Substitutions in a minibinder against a PIN domain-containing protein

The target was a PIN domain-containing protein, possibly represented here by just one of its domains. Its binding site was mostly helical, with a few loop residues, and mixed hydrophobic side chains with polar and charged ones.

Target sequence: MDNILIDTDVLMDFFFDREPFAQFSTEILNRCEEKRLNGFTTPVIICNVYYLLRKTAKHQLIIEKIKQLLSIIEIIEMDKDVVLDALNSEFKDFEDALQNFSAVQIGKINIILTRNIKDFKKSDLAILTPETYLKGKTSG

Starting minibinder, 76 residues: SPEEANKVSEETVKEVGRLAAKIIEGGEDEYKDSVWKIYSSLTKKKQQHLLFNLALRFSFTFLFKLRQLLNELAAQ

A model of the two together, with the target as the first chain:
Amino acid sequence: MDNILIDTDVLMDFFFDREPFAQFSTEILNRCEEKRLNGFTTPVIICNVYYLLRKTAKHQLIIEKIKQLLSIIEIIEMDKDVVLDALNSEFKDFEDALQNFSAVQIGKINIILTRNIKDFKKSDLAILTPETYLKGKTSG
Amino acid sequence: SPEEANKVSEETVKEVGRLAAKIIEGGEDEYKDSVWKIYSSLTKKKQQHLLFNLALRFSFTFLFKLRQLLNELAAQ
């Protein structure tokens, strides 16, 4: 069973129903709920999700929805070593570095799901869109 | 504003949610045509706004079933 880090844009495609991407984000989350995938997020991604939803929704609704999300995906700790690795990295985007090095530190995450592949070009992990990931997993 | 033109009314959100719950939680399949009539009458942007509002109000399990329902109806 794959261990995957789910980036902000993938979650927001689900929440905002951003087609054609939302159908793939929905399937990823459905597989996480069914325990067919081990989905992971970070405190930074959760913060991003909160503030993006806050533009159109009230605090209490968002809090309750994020609690529900965390019942179907896991959250990774970010410690000082992760932050220092991100600060010392060649990543252009510090936030993406934080996601990358959080996934690297836990040791079992090999895949980051994102639509912004180029944002992770410095990563040693497999960087895939949800669509590309799901097409590689088609049942035969 | 352009964003206001892409919104659905609160009454529409509540009505679709109510009809969808009758189908998904109640097994009342006779409401499928009513859900589809409302949903398919909306522009793409209004459909997105509707689904965003439902995403905040219903469980993930309900939302996955709702997506499956809408895909099934679109294929008919």

The binder faced this site with helix 3, helix 4 and the loop between them. All structures and outcomes below came from computational prediction, and none was measured in an experiment.

1. L51E was predicted to bind worse than the starting design. Leu51, on binder helix 3, lay against target Asp17. Glutamate kept that contact but brought a negative charge close to the aspartate, so repulsion was the likely cost.

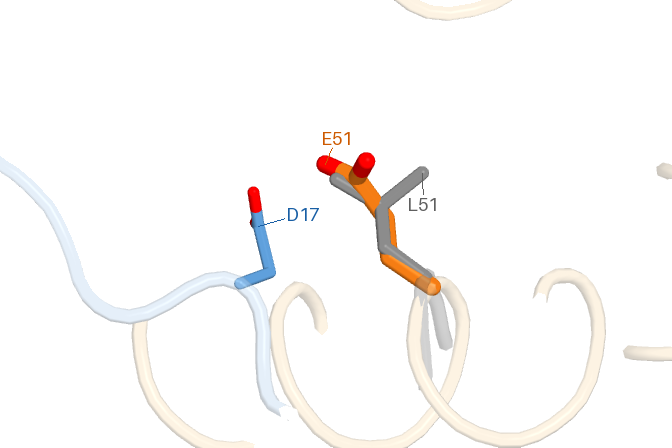
L51E beside target Asp17, with the old side chain in gray, the new one in orange and the target in blue. Here and below, any dashes link polar atoms that lie close in one sampled model; only those that persist from model to model count as bonds in the text.

2. L63M was expected to enhance affinity, and this mutant became the best design so far. Both side chains reached from binder helix 4 to target Phe14. Elsewhere, binder Ala55 and Leu56 gained hydrophobic contacts while Phe60 and Phe64 lost some. Flexible, unbranched methionine may have let the two helices settle more favorably against the target.

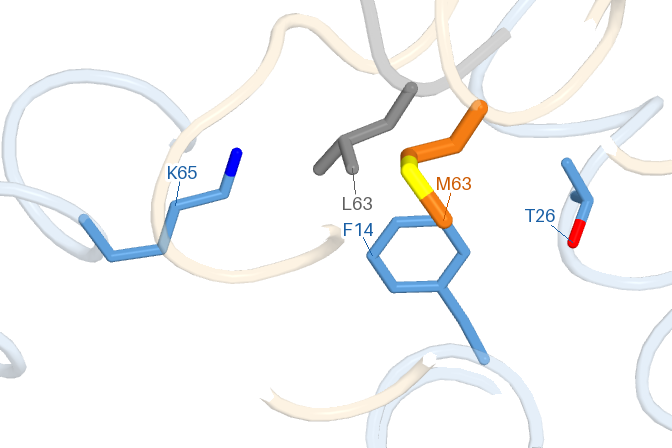
L63M with target Phe14, Thr26 and Lys65.

3. F60Y left predicted binding about the same and was not kept. Phe60, on binder helix 4, sat among target Phe14, Leu29, Glu33, Lys65, Gln68, Leu69 and Ile72. Tyrosine preserved these contacts and a backbone hydrogen bond to Glu33, suggesting that its ring did the same job and its hydroxyl added little.

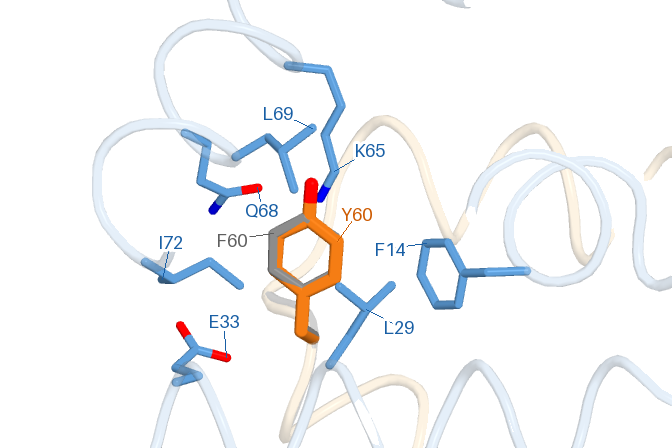
F60Y among target Phe14, Leu29, Glu33, Lys65, Gln68, Leu69 and Ile72.

4. T61I made no appreciable difference to expected affinity, so threonine stayed. On binder helix 4, Thr61 formed hydrogen bonds to target Asn30 and Glu33, whereas isoleucine only rested against Glu33. Either those bonds contributed little overall, or new packing by binder Phe60 and Phe64 offset their loss.

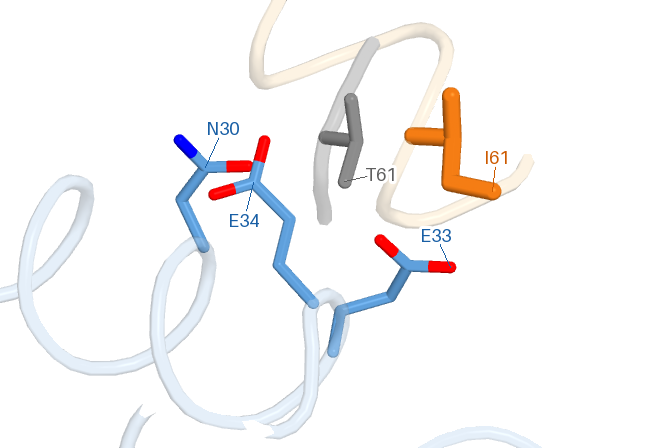
T61I near target Asn30, Glu33 and Glu34.

5. F60T was expected to reduce affinity and was set aside. Threonine still reached target Phe14, Leu29 and Ile72 and added a hydrogen bond to Glu33, but it lost the ring's contacts with Lys65, Gln68 and Leu69. The polar bond apparently could not make up for the missing packing.

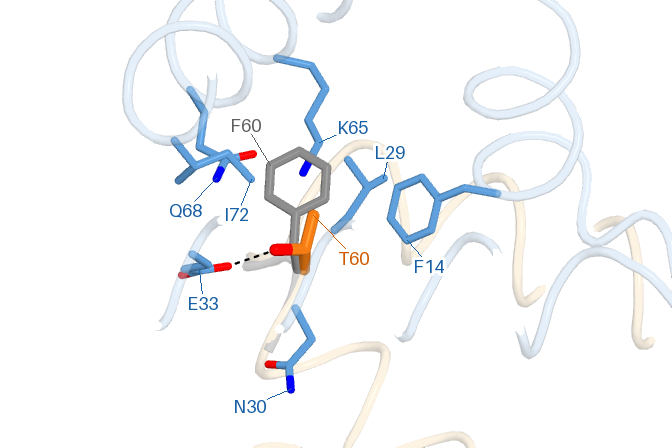
F60T with target residues including Phe14, Leu29, Glu33 and Ile72.

6. M63W was predicted to bind far worse than the best design so far. Tryptophan touched target Phe14, as methionine had, but binder Phe60 lost its contact with target Leu29 and its backbone hydrogen bond to Glu33. Binder Gln48 also lost packing, although Phe64 gained some. The rigid indole was probably too bulky here and displaced its neighbors.

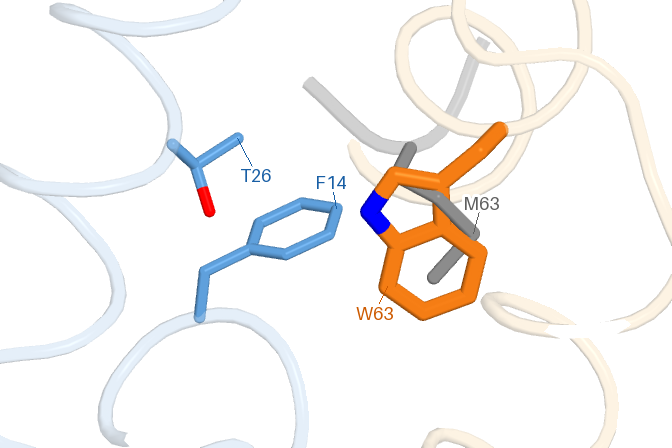
M63W beside target Phe14 and Thr26.

7. F64L was expected to reduce affinity sharply. Phe64, on binder helix 4, had lain along target Thr26, Glu27 and Asn30. The mutant could not be placed reliably on the target, so its contacts could not be interpreted. A flat ring may have covered this helical surface in a way that the smaller, branched leucine could not.

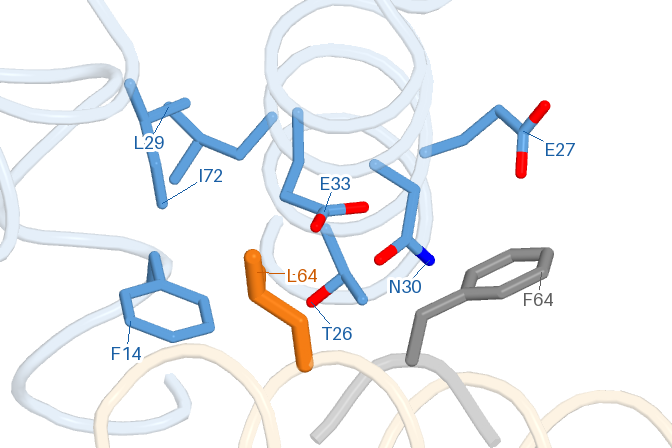
F64L with target residues including Thr26, Glu27 and Asn30.

8. R67F was predicted to bind worse, and arginine was retained. Arg67, on binder helix 4, formed a salt bridge with target Asp17 and touched Thr26. Phenylalanine contacted both but could not pair with the charge, and a new salt bridge between binder Lys44 and target Glu19 evidently did not compensate. A nonpolar ring against the aspartate may have hindered its hydration.

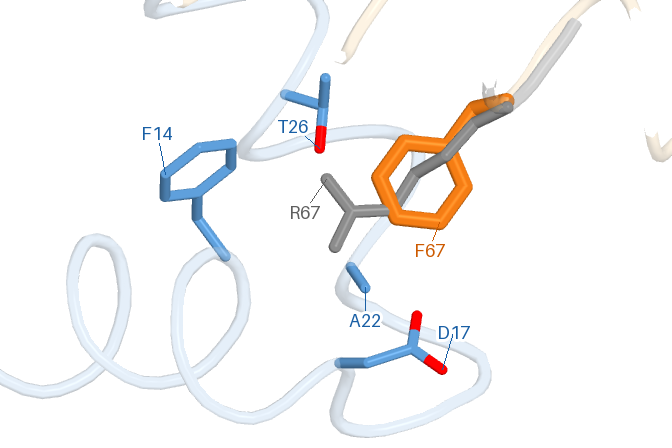
R67F near target Phe14, Asp17, Ala22 and Thr26.

9. F52V was predicted to bind about as well as the best design so far and was not adopted. Phe52, on binder helix 3, spanned target Phe16, Leu53, Thr56 and Ala57, of which valine reached only Phe16. Binder Leu56 picked up target Leu53, and binder Gln48 gained a hydrogen bond to the backbone of target Phe16, which may have balanced the loss.

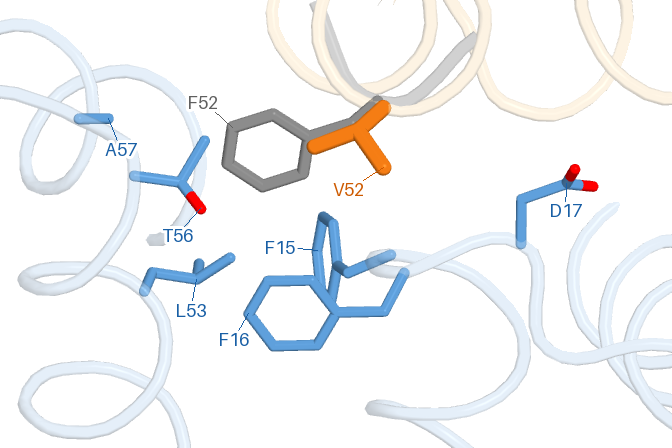
F52V with target residues including Phe16, Leu53, Thr56 and Ala57.

10. Q48V left expected affinity essentially unchanged, and glutamine stayed. Gln48, on binder helix 3, leaned on target Asp17 and formed a hydrogen bond to its backbone. Valine only grazed target Phe16 and Asp17, which suggested that the bond was dispensable.

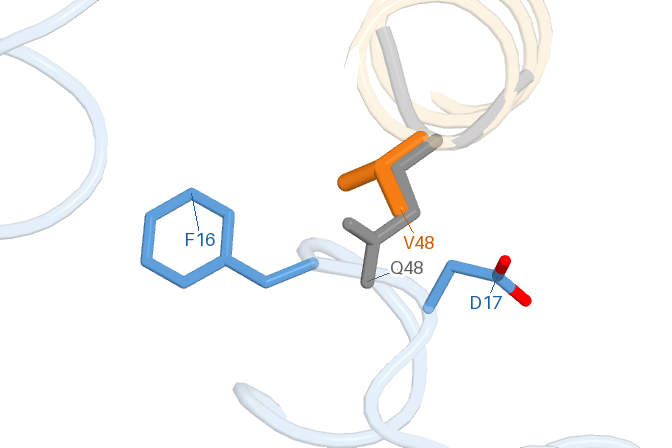
Q48V beside target Phe16 and Asp17.

11. L51M was predicted to bind better and joined L63M in the best design so far. Methionine lay against target Asp17 just as leucine had, so the contacts did not explain the gain. Its flexible chain may have fitted more comfortably there, without the charge that glutamate had brought.

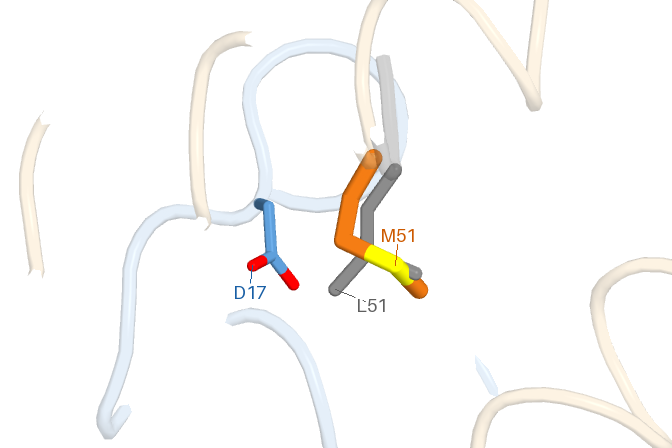
L51M beside target Asp17.

12. F60L was expected to reduce affinity greatly. In the best design so far, binder Phe60 contacted target Phe14, Phe15, Lys65, Gln68, Leu69 and Ile72. Leucine lost Phe15 and Lys65, while gaining a backbone hydrogen bond to Gln68. Together with the tyrosine and threonine mutants, this suggested that the pocket needed the size and shape of an aromatic ring as well as hydrophobicity.

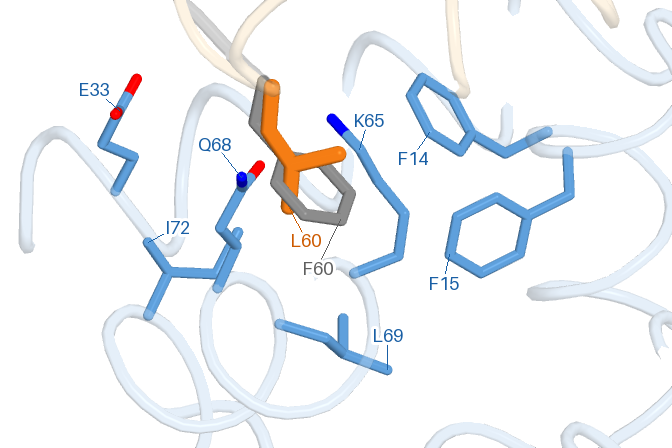
F60L among target residues including Phe14, Phe15, Lys65, Gln68, Leu69 and Ile72.

13. F64Y was expected to enhance affinity and was carried forward with both methionines. Here phenylalanine had contacted target Phe14, Thr26, Leu29, Asn30 and Glu33, whereas tyrosine lay along Thr26, Glu27 and Asn30. Binder Arg67 also gained a salt bridge to target Glu19. Tyrosine kept the ring that leucine had lacked, and its hydroxyl may have suited these polar neighbors, although no hydrogen bond from it was seen.

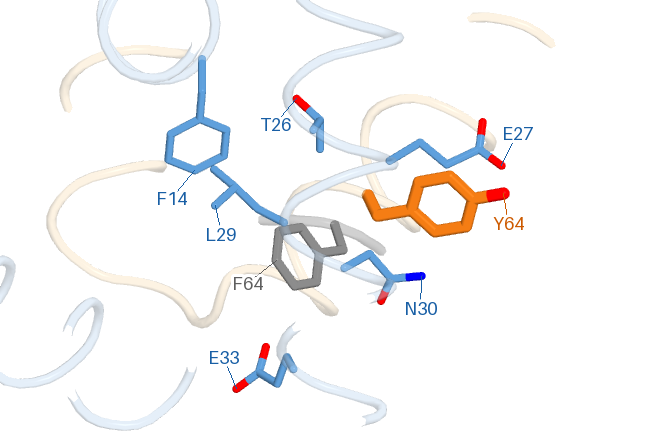
F64Y with target Phe14, Thr26, Glu27, Leu29, Asn30 and Glu33.

14. L56F brought no clear change in predicted binding and was not kept. Leu56, on binder helix 3, touched target Phe15, Leu61 and Lys65. Phenylalanine retained these and extended to Leu53, Ala57 and Ile62. Leucine apparently covered enough of this patch already.

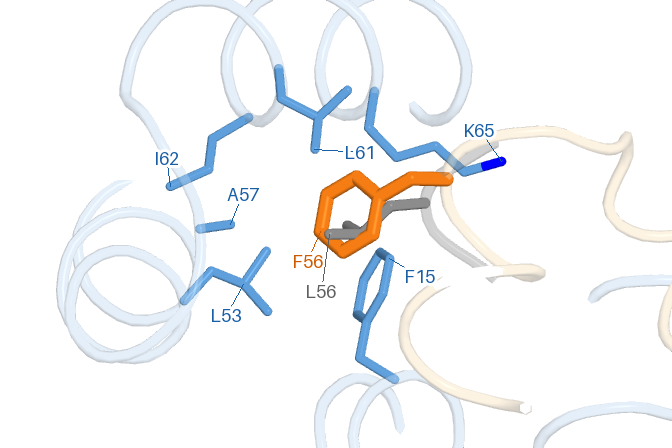
L56F among target Phe15, Leu53, Ala57, Leu61, Ile62 and Lys65.

15. S59D was predicted to bind about equally well, so serine remained. Ser59, in the binder's connecting loop, made only glancing contact with target Glu33 and Lys65. Aspartate came up against Glu33, putting like charges together. The contacts did not show why this was tolerated when L51E was not, though the loop may have had more freedom to adjust.

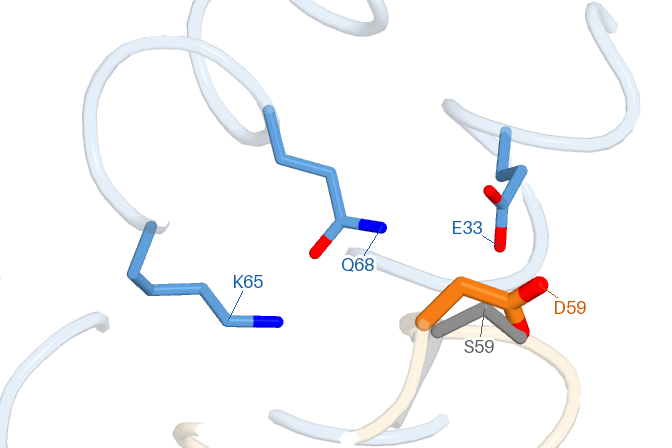
S59D near target Glu33, Lys65 and Gln68.

16. R67H had little effect on expected affinity and was not adopted. Binder Arg67 by now formed salt bridges with target Asp17 and Glu19, touched Ala22 and Gln23, and made a hydrogen bond to Thr26. Histidine merely rested on Thr26. The salt bridges therefore seemed unnecessary in this design, and the earlier cost of phenylalanine may have owed more to its nonpolar ring lying against Asp17.

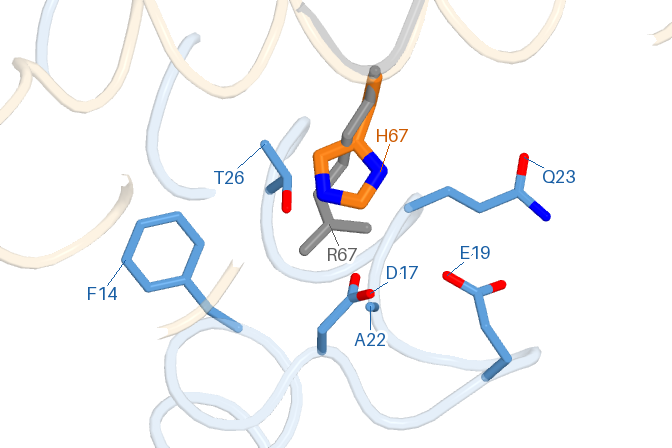
R67H with target residues including Asp17, Glu19, Ala22, Gln23 and Thr26.

The best design overall carried L51M, L63M and F64Y. It was predicted to bind far better than the starting design, and its interface was modelled with confidence.

Final sequence: SPEEANKVSEETVKEVGRLAAKIIEGGEDEYKDSVWKIYSSLTKKKQQHLMFNLALRFSFTFMYKLRQLLNELAAQ

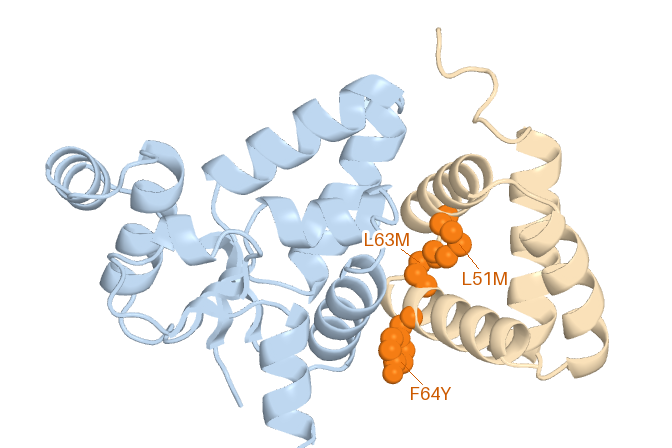
The whole final complex, with the target in pale blue, the binder in pale orange and the side chains that differ from the start as orange spheres.

Against this target, the predictions favored an interface carried by aromatic residues at binder positions 60 and 64. Position 60 called for phenylalanine or tyrosine in the pocket around target Phe14, Leu69 and Ile72. Position 64 did best with tyrosine along target Thr26, Glu27 and Asn30. Flexible, uncharged methionine was the preferred residue among those tried at binder position 63, against target Phe14, and at position 51, against target Asp17. Binder position 67 accepted either arginine or histidine, both polar.

The changes to avoid, according to the predictions, were smaller nonaromatic side chains at binder positions 60 and 64, tryptophan at 63, a negative charge at 51 and phenylalanine at 67. Binder positions 48, 52, 56, 59 and 61 each tolerated the one substitution tried, so contacts gained or lost there were a poor guide to expected affinity.